Mutating a minibinder against a polymerase beta nucleotidyltransferase domain

The target is a polymerase beta nucleotidyltransferase domain-containing protein from an unclassified Oleiphilus.

Target sequence: MNLAPSNKTIDALKSLSLKEASRIELVWLYGSQANHTADCASDYDLAIALHKECNQADKFIQDLEYQWSNNLDQNISIVDINSVPVPLAYNIIDLGTPLYIGNDLRLHSEEQRIWSLWSEYAHEHQQHYP

Starting binder sequence: MKTLYEAYLDFLDDYAAAANGEEGALEKLEKSFKELKEFLEKTGNIKLDIAIGFLYRKLERGQAGSLSLILSYYELAAKFAREAVEEYYKNQ

In silico complex, binder last:
């Protein structure tokens, strides 16, 4: 297996995301590849925001993981940003890198939704003193 | 001594200059936004701190890949800052 530097894989993921623009509005890279701590065996952890018209989202995501992993000869993991726990969603938008932004308005609406959820989560789980 | 309102106005002036494509305006805007953020933190509004902190980190890290996205983050910051300034002075 010829493991190229992450730049080539990232460029490919951007291109693949654009080809799916009818169903995907946003793609983030998060995890070790996003913070440059990855080694050659590390997964590419992706989060997506789907158009509201996308039917059978779970099957679509499973098919996408298989197709992109085979296409790139890499381990690609994909989650739906709207279906993950609040702490993960916040880490994705905060520490992750948007790879594909099909709609700036959708990006900011997701960010605001997650900020609101995080503020309530953080308040409930950071009620230690001081 | 600069007030929260003056920091807000300085930020808005710098945003307008950057949106008009004036040379050096983005560097000034970064500085005035950092100063505004420090004033906003003193208001103690946790939801505001989360939103403004997020916007600051995104802009500081340079993760926005285009001028259009950079300006959209600053526009969102201006919206939250306006709401916070209005709330602060309403309670004076």
């Amino acid at each position: 297996m010829n493991l190229a530097p992450s730049n080539k894989t990232i460029d490919a993921l951007k291109s693949l995301s654009l080809k799916e623009a009818s169903r995907i509005e946003l793609v983030w890279l998060y995890g070790s590849q996003a913070n440059h701590t990855a080694d050659c065996a590390s997964d590419y952890d992706l989060a997506i925001a789907l158009h509201k018209e996308c039917n059978q989202a779970d099957k679509f995501i499973q098919d996408l993981e298989y197709q992109w992993s085979n296409n790139l000869d890499q381990n690609i993991s994909i989650v739906d940003i709207n279906s993950v726990p609040v702490p993960l969603a916040y880490n994705i938008i905060d520490l992750g890198t948007p790879l594909y932004i099909g709609n700036d308005l959708r990006l900011h609406s997701e960010e605001q939704r997650i900020w609101s959820l995080w503020s309530e989560y953080a308040h409930e789980h950071q009620q230690h003193y001081p | 001594m600069k007030t929260l309102y003056e920091a807000y106005l300085d930020f808005l002036d710098d945003y307008a200059a950057a949106a008009n494509g004036e040379e050096g305006a983005l560097e000034k805007l970064e500085k005035s936004f950092k100063e505004l953020k420090e004033f906003l933190e003193k208001t103690g509004n946790i939801k505001l701190d989360i939103a403004i902190g997020f916007l600051y980190r995104k802009l500081e890290r340079g993760q926005a890949g285009s001028l259009s996205l950079i300006l959209s983050y600053y526009e969102l910051a201006a919206k939250f800052a306006r709401e916070a300034v209005e709330e602060y002075y309403k309670n004076q």

Every structure and outcome here is computed, with a model's judgment of the interface standing in for any measurement.

What happens if the binder's Ile50 goes to Gln and its Arg57 to Asn? Both sit on helix 3, where Ile50 packs against the target's Trp115, Trp118 and Ser119, while Arg57 hydrogen-bonds to the target's Tyr90 and forms a salt bridge with its Asp94.

Prediction: The mutant ranks far worse than the starting binder, which remains the working design. The model cannot place it reliably. Gln brings a polar amide to an aromatic surface, and Asn lacks the reach and charge of Arg, so either could be responsible.

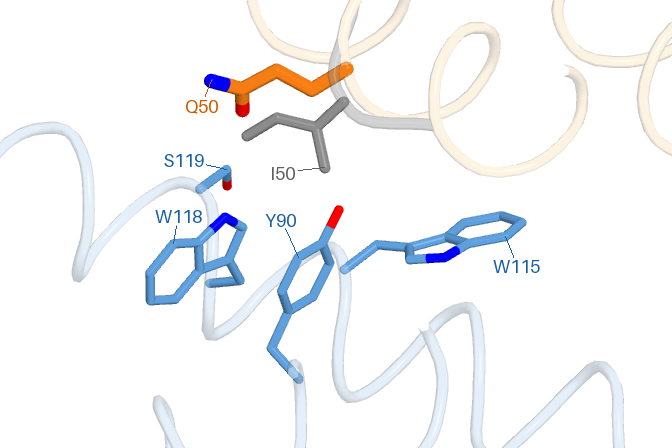
Ile50 to Gln near the target's Tyr90, Trp115, Trp118 and Ser119, with the old side chain gray, the new one orange and target residues blue. Here and below, any dashes link polar atoms that lie close in one sampled model; the text follows the consensus of the predictions, so the two can differ.

How about Lys58 to Tyr with Ser72 to Asn? Lys58, on helix 3, lies against the target's Asp94 and hydrogen-bonds to the backbone of Ile93, Asp94 and Gly96. Ser72, on helix 4, hydrogen-bonds to the target's His108.

Prediction: The pair is expected to be severely damaging, and no dependable complex emerges. A flexible amine suits backbone carbonyls in a way a rigid ring may not, and the larger Asn may misalign the bond to His108.

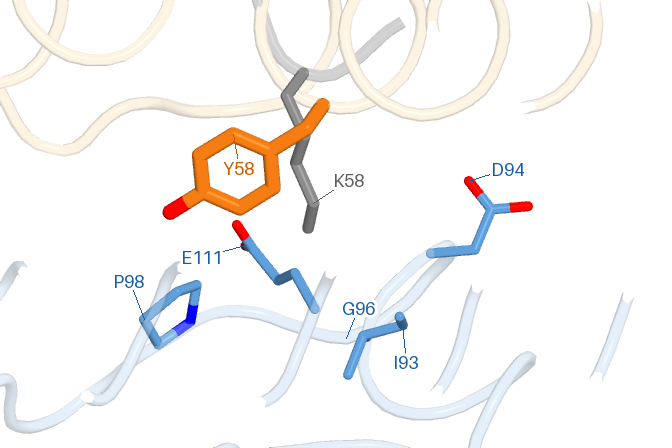
Lys58 to Tyr, with the target's Ile93, Asp94 and Gly96.

What follows from Ser68 to Tyr and Leu76 to Lys, both on helix 4? Ser68 only grazes the target's Asp104, whereas Leu76 rests on the target's His108 and Trp115.

Prediction: By the model, this mutant is much less likely to bind, and its position is uncertain. Burying a charge where leucine covered two rings would plausibly be costly, although the added bulk at 68 may also interfere.

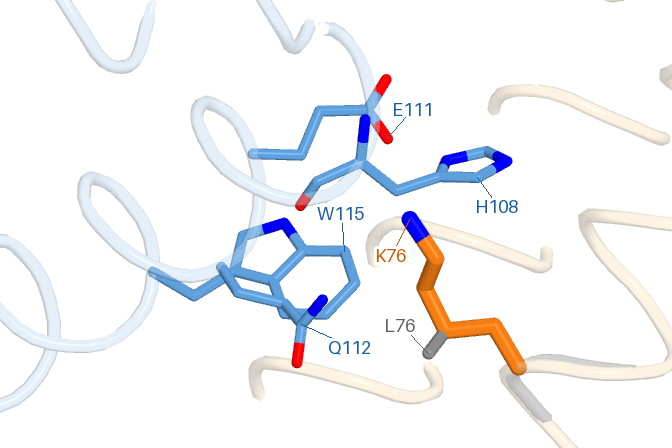
Leu76 to Lys, with the target's His108, Gln112 and Trp115.

What does Phe80 to Tyr do alone? This helix 4 ring packs against the target's Gln112 and Trp115.

Prediction: The mutation is predicted to be advantageous, and the mutant becomes the working design. Tyr80 keeps that packing and adds a hydrogen bond to Gln112. The likely lesson is that a ring bordering a polar residue can take on a hydroxyl without giving up its nonpolar contact.

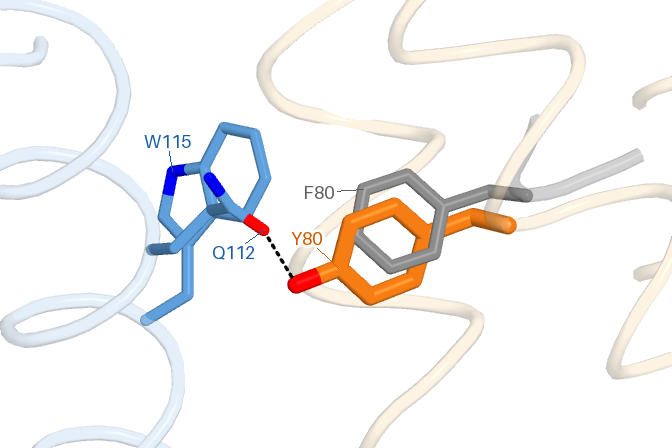
Phe80 to Tyr, with the target's Gln112 and Trp115.

And Ala51 to Asp? The methyl group of Ala51, on helix 3, sits against the target's Trp115.

Prediction: Modelled binding weakens sharply, leaving no trustworthy pose, so Ala51 stays. With only one mutation, the blame is clear. A carboxylate pressed against an indole ring probably sheds water without gaining a charged partner.

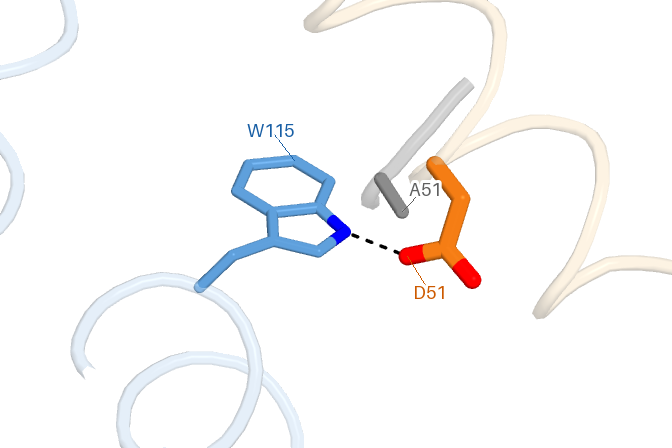
Ala51 to Asp, beside the target's Trp115.

Where do Lys58 to Arg and Arg61 to Val lead? In the working design, Lys58 bonds to the backbone of the target's Ile93 and Asp94. Arg61, further along helix 3, holds Asp94 through both a backbone hydrogen bond and a salt bridge.

Prediction: This mutant ranks far below the working design, with no settled placement. Val can make neither of the polar interactions of Arg61. Arg at 58 preserves the charge but changes the shape, so it cannot be assumed harmless.

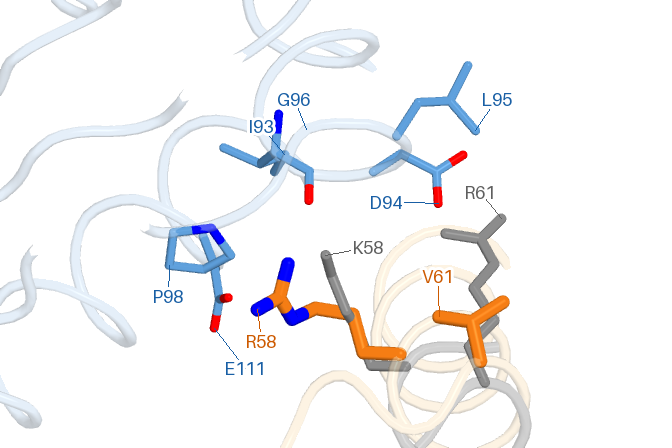
Lys58 to Arg and Arg61 to Val, with the target's Ile93, Asp94 and Gly96.

What of Gln63 to Phe with Leu69 to Trp? Gln63, in a loop, brushes the target's Asp94 and Gly96. Leu69, on helix 4, lightly touches the target's Ile101, Asp104, Leu107 and His108.

Prediction: The model finds the pair highly damaging and offers no reliable complex. Light contact need not mean spare room, and either large ring may disturb the fit at this edge.

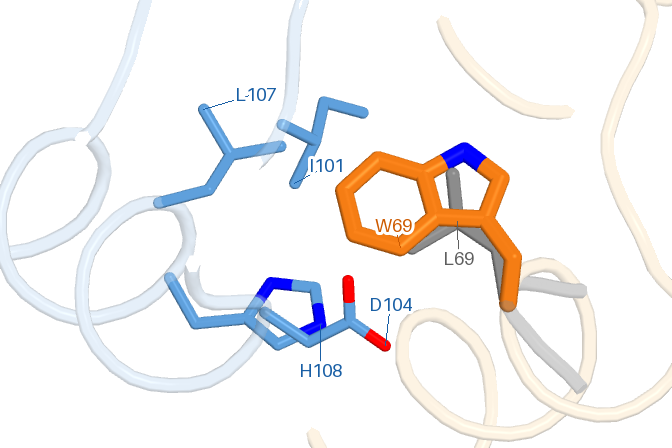
Leu69 to Trp, with the target's Ile101, Asp104, Leu107 and His108.

Suppose Ile50 goes to Arg and Leu76 to Phe: what then? Ile50 covers the target's Trp115, Trp118 and Ser119, and Leu76 now meets the target's His108, Gln112 and Trp115.

Prediction: Binding is predicted to weaken greatly, and the docking is uncertain. Arg can stack on tryptophan and Phe is still hydrophobic, but neither has the compact shape it replaces. One or both may fit poorly around Trp115.

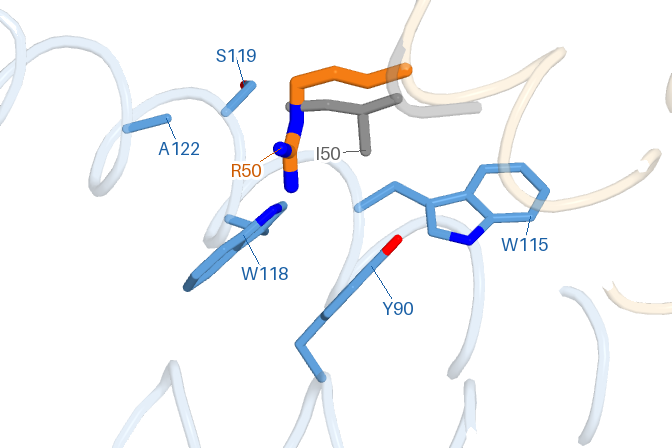
Ile50 to Arg, with the target's Tyr90, Trp115, Trp118 and Ser119.

How does the binder respond to Glu30 to Lys and Phe54 to Tyr? Glu30, on helix 2, has no lasting contact with the target. Phe54, on helix 3, packs among the target's Ile93, Asp94, Glu111 and Trp115.

Prediction: The mutant ranks better, and both mutations join the working design. Tyr54 retains the packing and gains hydrogen bonds to Glu111 and the Ile93 backbone, while Lys30 stays clear of the interface. A hydroxyl satisfying nearby acceptors is an appealing explanation, but the charge reversal at 30 may contribute too.

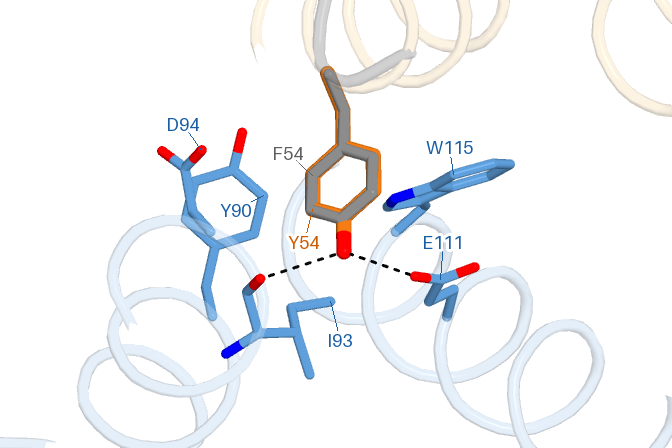
Phe54 to Tyr, with the target's Ile93, Asp94, Glu111 and Trp115.

What comes of Ser66 to Thr, in a loop, and Leu71 to Ile, on helix 4? Neither original residue touches the target consistently.

Prediction: This mutant is more likely to bind, by the model, and becomes the working design. Neither new side chain makes steady contact either, so the contacts do not explain the gain. An effect on the binder's own fold is possible.

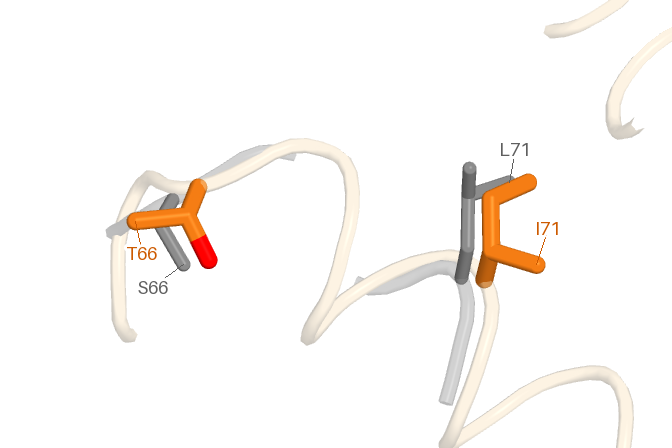
Ser66 to Thr and Leu71 to Ile, with no target residue close enough to be drawn.

What about Lys47 to Thr and Tyr73 to Asn? Lys47, on helix 3, now just skims the target's Ser116 and Ser119. Tyr73, on helix 4, packs against the target's His108 and Glu111 and hydrogen-bonds to the latter.

Prediction: The ranking falls steeply, and no convincing pose remains. Tyr73 is the likelier loss, since Asn can form hydrogen bonds but has neither the ring's surface nor its reach. A part for Thr47 cannot be excluded.

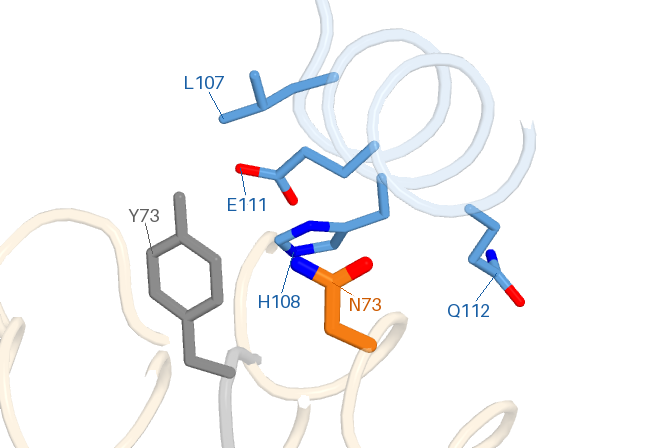
Tyr73 to Asn, with the target's Leu107, His108, Glu111 and Gln112.

How do Tyr73 to His and Leu76 to Ala fare? These binder neighbors both lie on the target's His108, with Tyr73 also bonding to Glu111 and Leu76 reaching Gln112 and Trp115.

Prediction: Together they are predicted to be very damaging, and the model cannot settle on a complex. His keeps a ring but may fall short of Glu111, and Ala would leave a gap. Both shrink the same patch of helix 4.

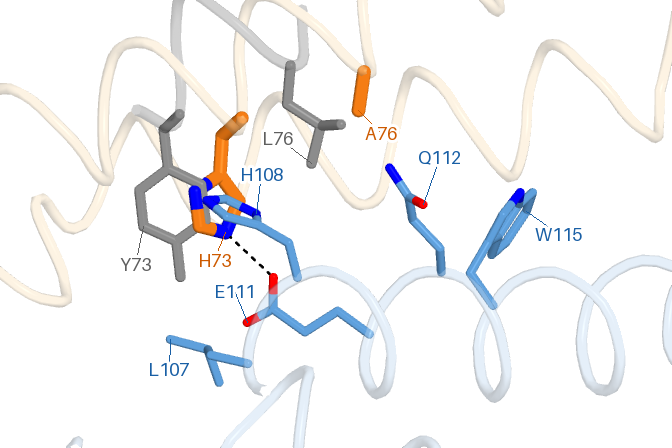
Tyr73 to His and Leu76 to Ala, with the target's His108, Glu111, Gln112 and Trp115.

What is the effect of Lys58 to Ala with Ser68 to Asn? Lys58 currently bonds to the target's Ile93 backbone and lies against Asp94, while Ser68 makes glancing contact with the target's Asp104.

Prediction: Far weaker binding is expected, with no dependable placement. Ala removes the amine entirely. Tyr, Arg and Ala at 58 all appear in poorly ranked mutants, suggesting a need for lysine's particular geometry, though each comes with a second mutation.

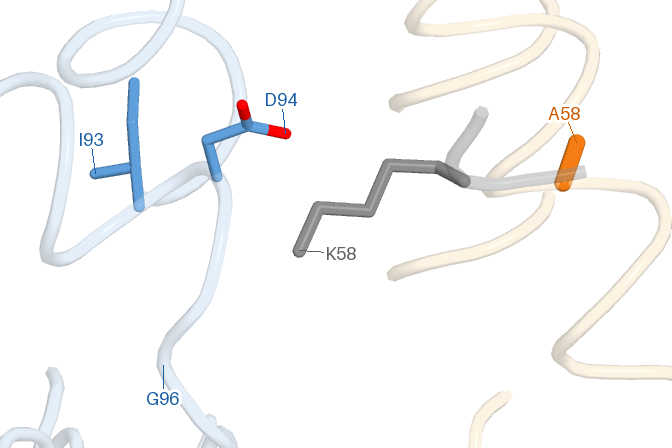
Lys58 to Ala, with the target's Ile93, Asp94 and Gly96.

Now what if Tyr54 goes to Arg and Tyr73 to Lys? Both binder tyrosines pack on and hydrogen-bond to the target's Glu111. Tyr54 also meets the target's Ile93, Asp94 and Trp115, and Tyr73 its His108.

Prediction: The mutant ranks much worse and has no reliable pose. Positive charges might seem natural partners for a glutamate, but these flexible chains probably cannot replace the packing that the rings supply.

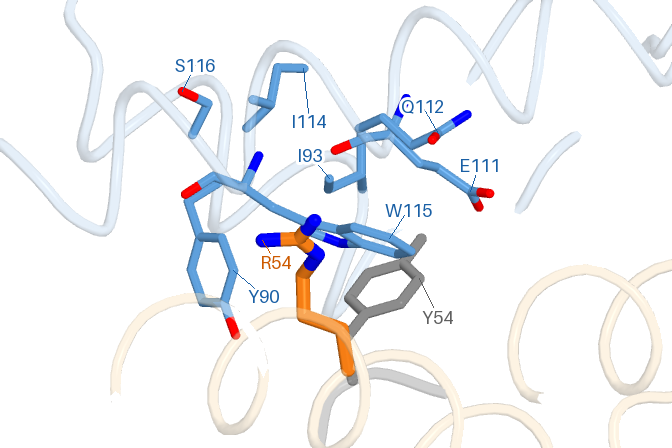
Tyr54 to Arg, with the target's Tyr90, Ile93, Glu111 and Trp115.

What would Ile50 to Glu and Tyr73 to Thr do? Ile50 lies across the target's Trp115, Trp118 and Ser119, and Tyr73 engages the target's His108 and Glu111.

Prediction: The model rates binding as far less likely and leaves the placement unresolved. Glu brings charge to a largely nonpolar patch, and the hydroxyl of Thr probably sits too near the binder's backbone to reach Glu111. Either could account for the drop.

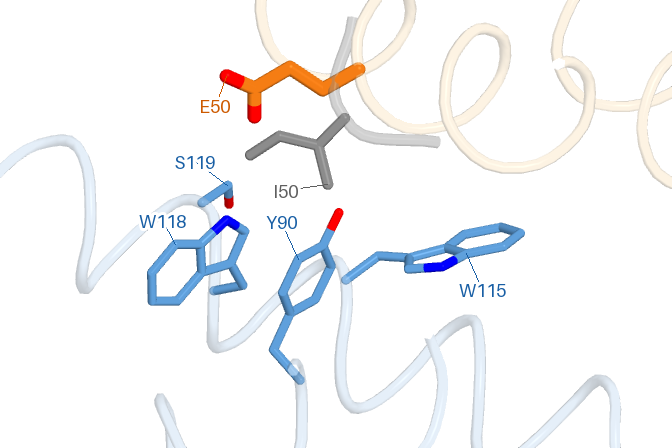
Ile50 to Glu, with the target's Tyr90, Trp115, Trp118 and Ser119.

And Ile50 to Leu with Leu69 to Ala? Ile50 has the same tryptophan contacts, and Leu69 still skirts the target's Ile101, Asp104, Leu107 and His108.

Prediction: This pair is predicted to be strongly damaging, again without a trustworthy complex. Leu is as hydrophobic as Ile, so branching may matter at 50. Alternatively, Leu69 may do more than its light contacts suggest, since both Trp and Ala there accompany large losses.

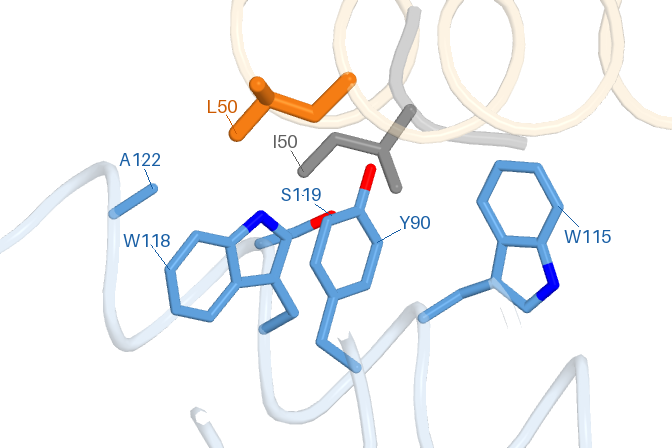
Ile50 to Leu, with the target's Tyr90, Trp115, Trp118 and Ser119.

What results from Ala51 to Pro and Leu55 to Ile? The two residues, one turn apart on helix 3, both pack against the target's Trp115.

Prediction: The pair is predicted to strengthen binding and enters the working design. Both new residues still rest on Trp115. Elsewhere, the binder's Ile50 gains packing on the target's Tyr90, Gln63 a hydrogen bond to the Gly96 backbone, and Leu69 packing on Asp104. Proline usually strains a helix, but here the pair may subtly reseat the binder, with Pro51 staying compact and nonpolar, unlike Asp. Neither mutation can be credited alone.

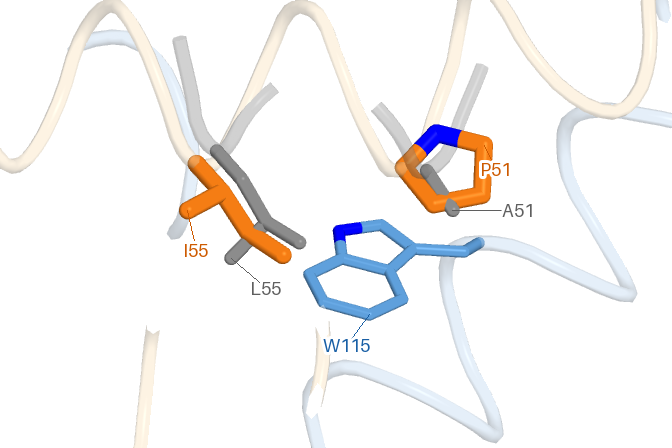
Ala51 to Pro and Leu55 to Ile, beside the target's Trp115.

How does Ile55 to Tyr turn out? The binder's Ile55 packs against the target's Trp115.

Prediction: The mutant ranks far worse and cannot be placed with confidence, so Ile55 stays. Leu and Ile both fit here, which suggests room for a medium aliphatic side chain but not for a long, rigid ring.

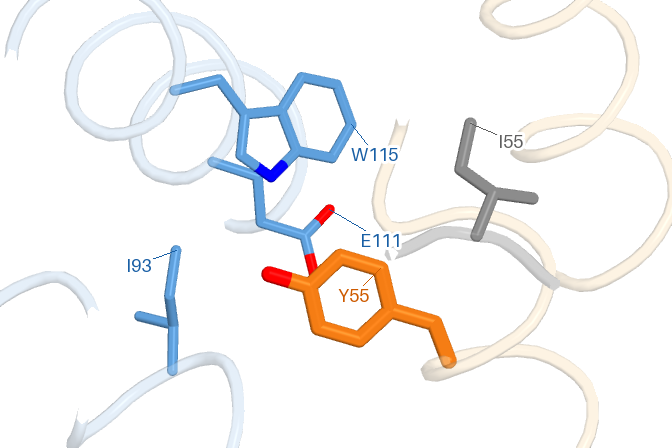
Ile55 to Tyr, with the target's Ile93, Glu111 and Trp115.

The best design overall is therefore the working design carrying Glu30 to Lys, Ala51 to Pro, Phe54 to Tyr, Leu55 to Ile, Ser66 to Thr, Leu71 to Ile and Phe80 to Tyr. It ranks far better than the start, and the model is confident of its interface.

Final binder sequence: MKTLYEAYLDFLDDYAAAANGEEGALEKLKKSFKELKEFLEKTGNIKLDIPIGYIYRKLERGQAGTLSLIISYYELAAKYAREAVEEYYKNQ

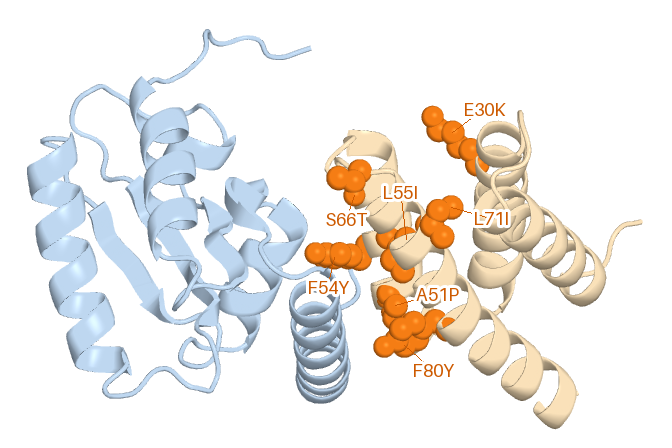
The whole final complex, with the target pale blue, the binder pale orange and the side chains that differ from the start as orange spheres.

What, then, does this target want from a binder? The predictions favor close packing around its Trp115 by binder helices 3 and 4: isoleucine at 50, a compact nonpolar residue at 51, medium aliphatic side chains at 55 and 76, and rings at 54 and 80. They favor tyrosines at 54 and 73, which both pack on and hydrogen-bond to the target's Glu111. Tyrosine is also preferred at 80, although in the final model the hydrogen bond to the target's Gln112 comes from the binder's Lys79.

Around the target's Asp94, the predictions favor keeping the long, positive Arg57, Lys58 and Arg61. At the margins, the binder's Gln63 bonds to the target's Gly96 backbone and Ser72 to its His108, while Leu69 covers its Asp104 and Leu107.

The clearest things to avoid, by the model, are an acidic residue at 51 and a large ring at 55, each tested alone. The paired mutations argue, less decisively, against reshaping or charging 50 and 76, resizing 69, giving up the rings at 54 and 73, and altering the basic residues that face the target's Asp94.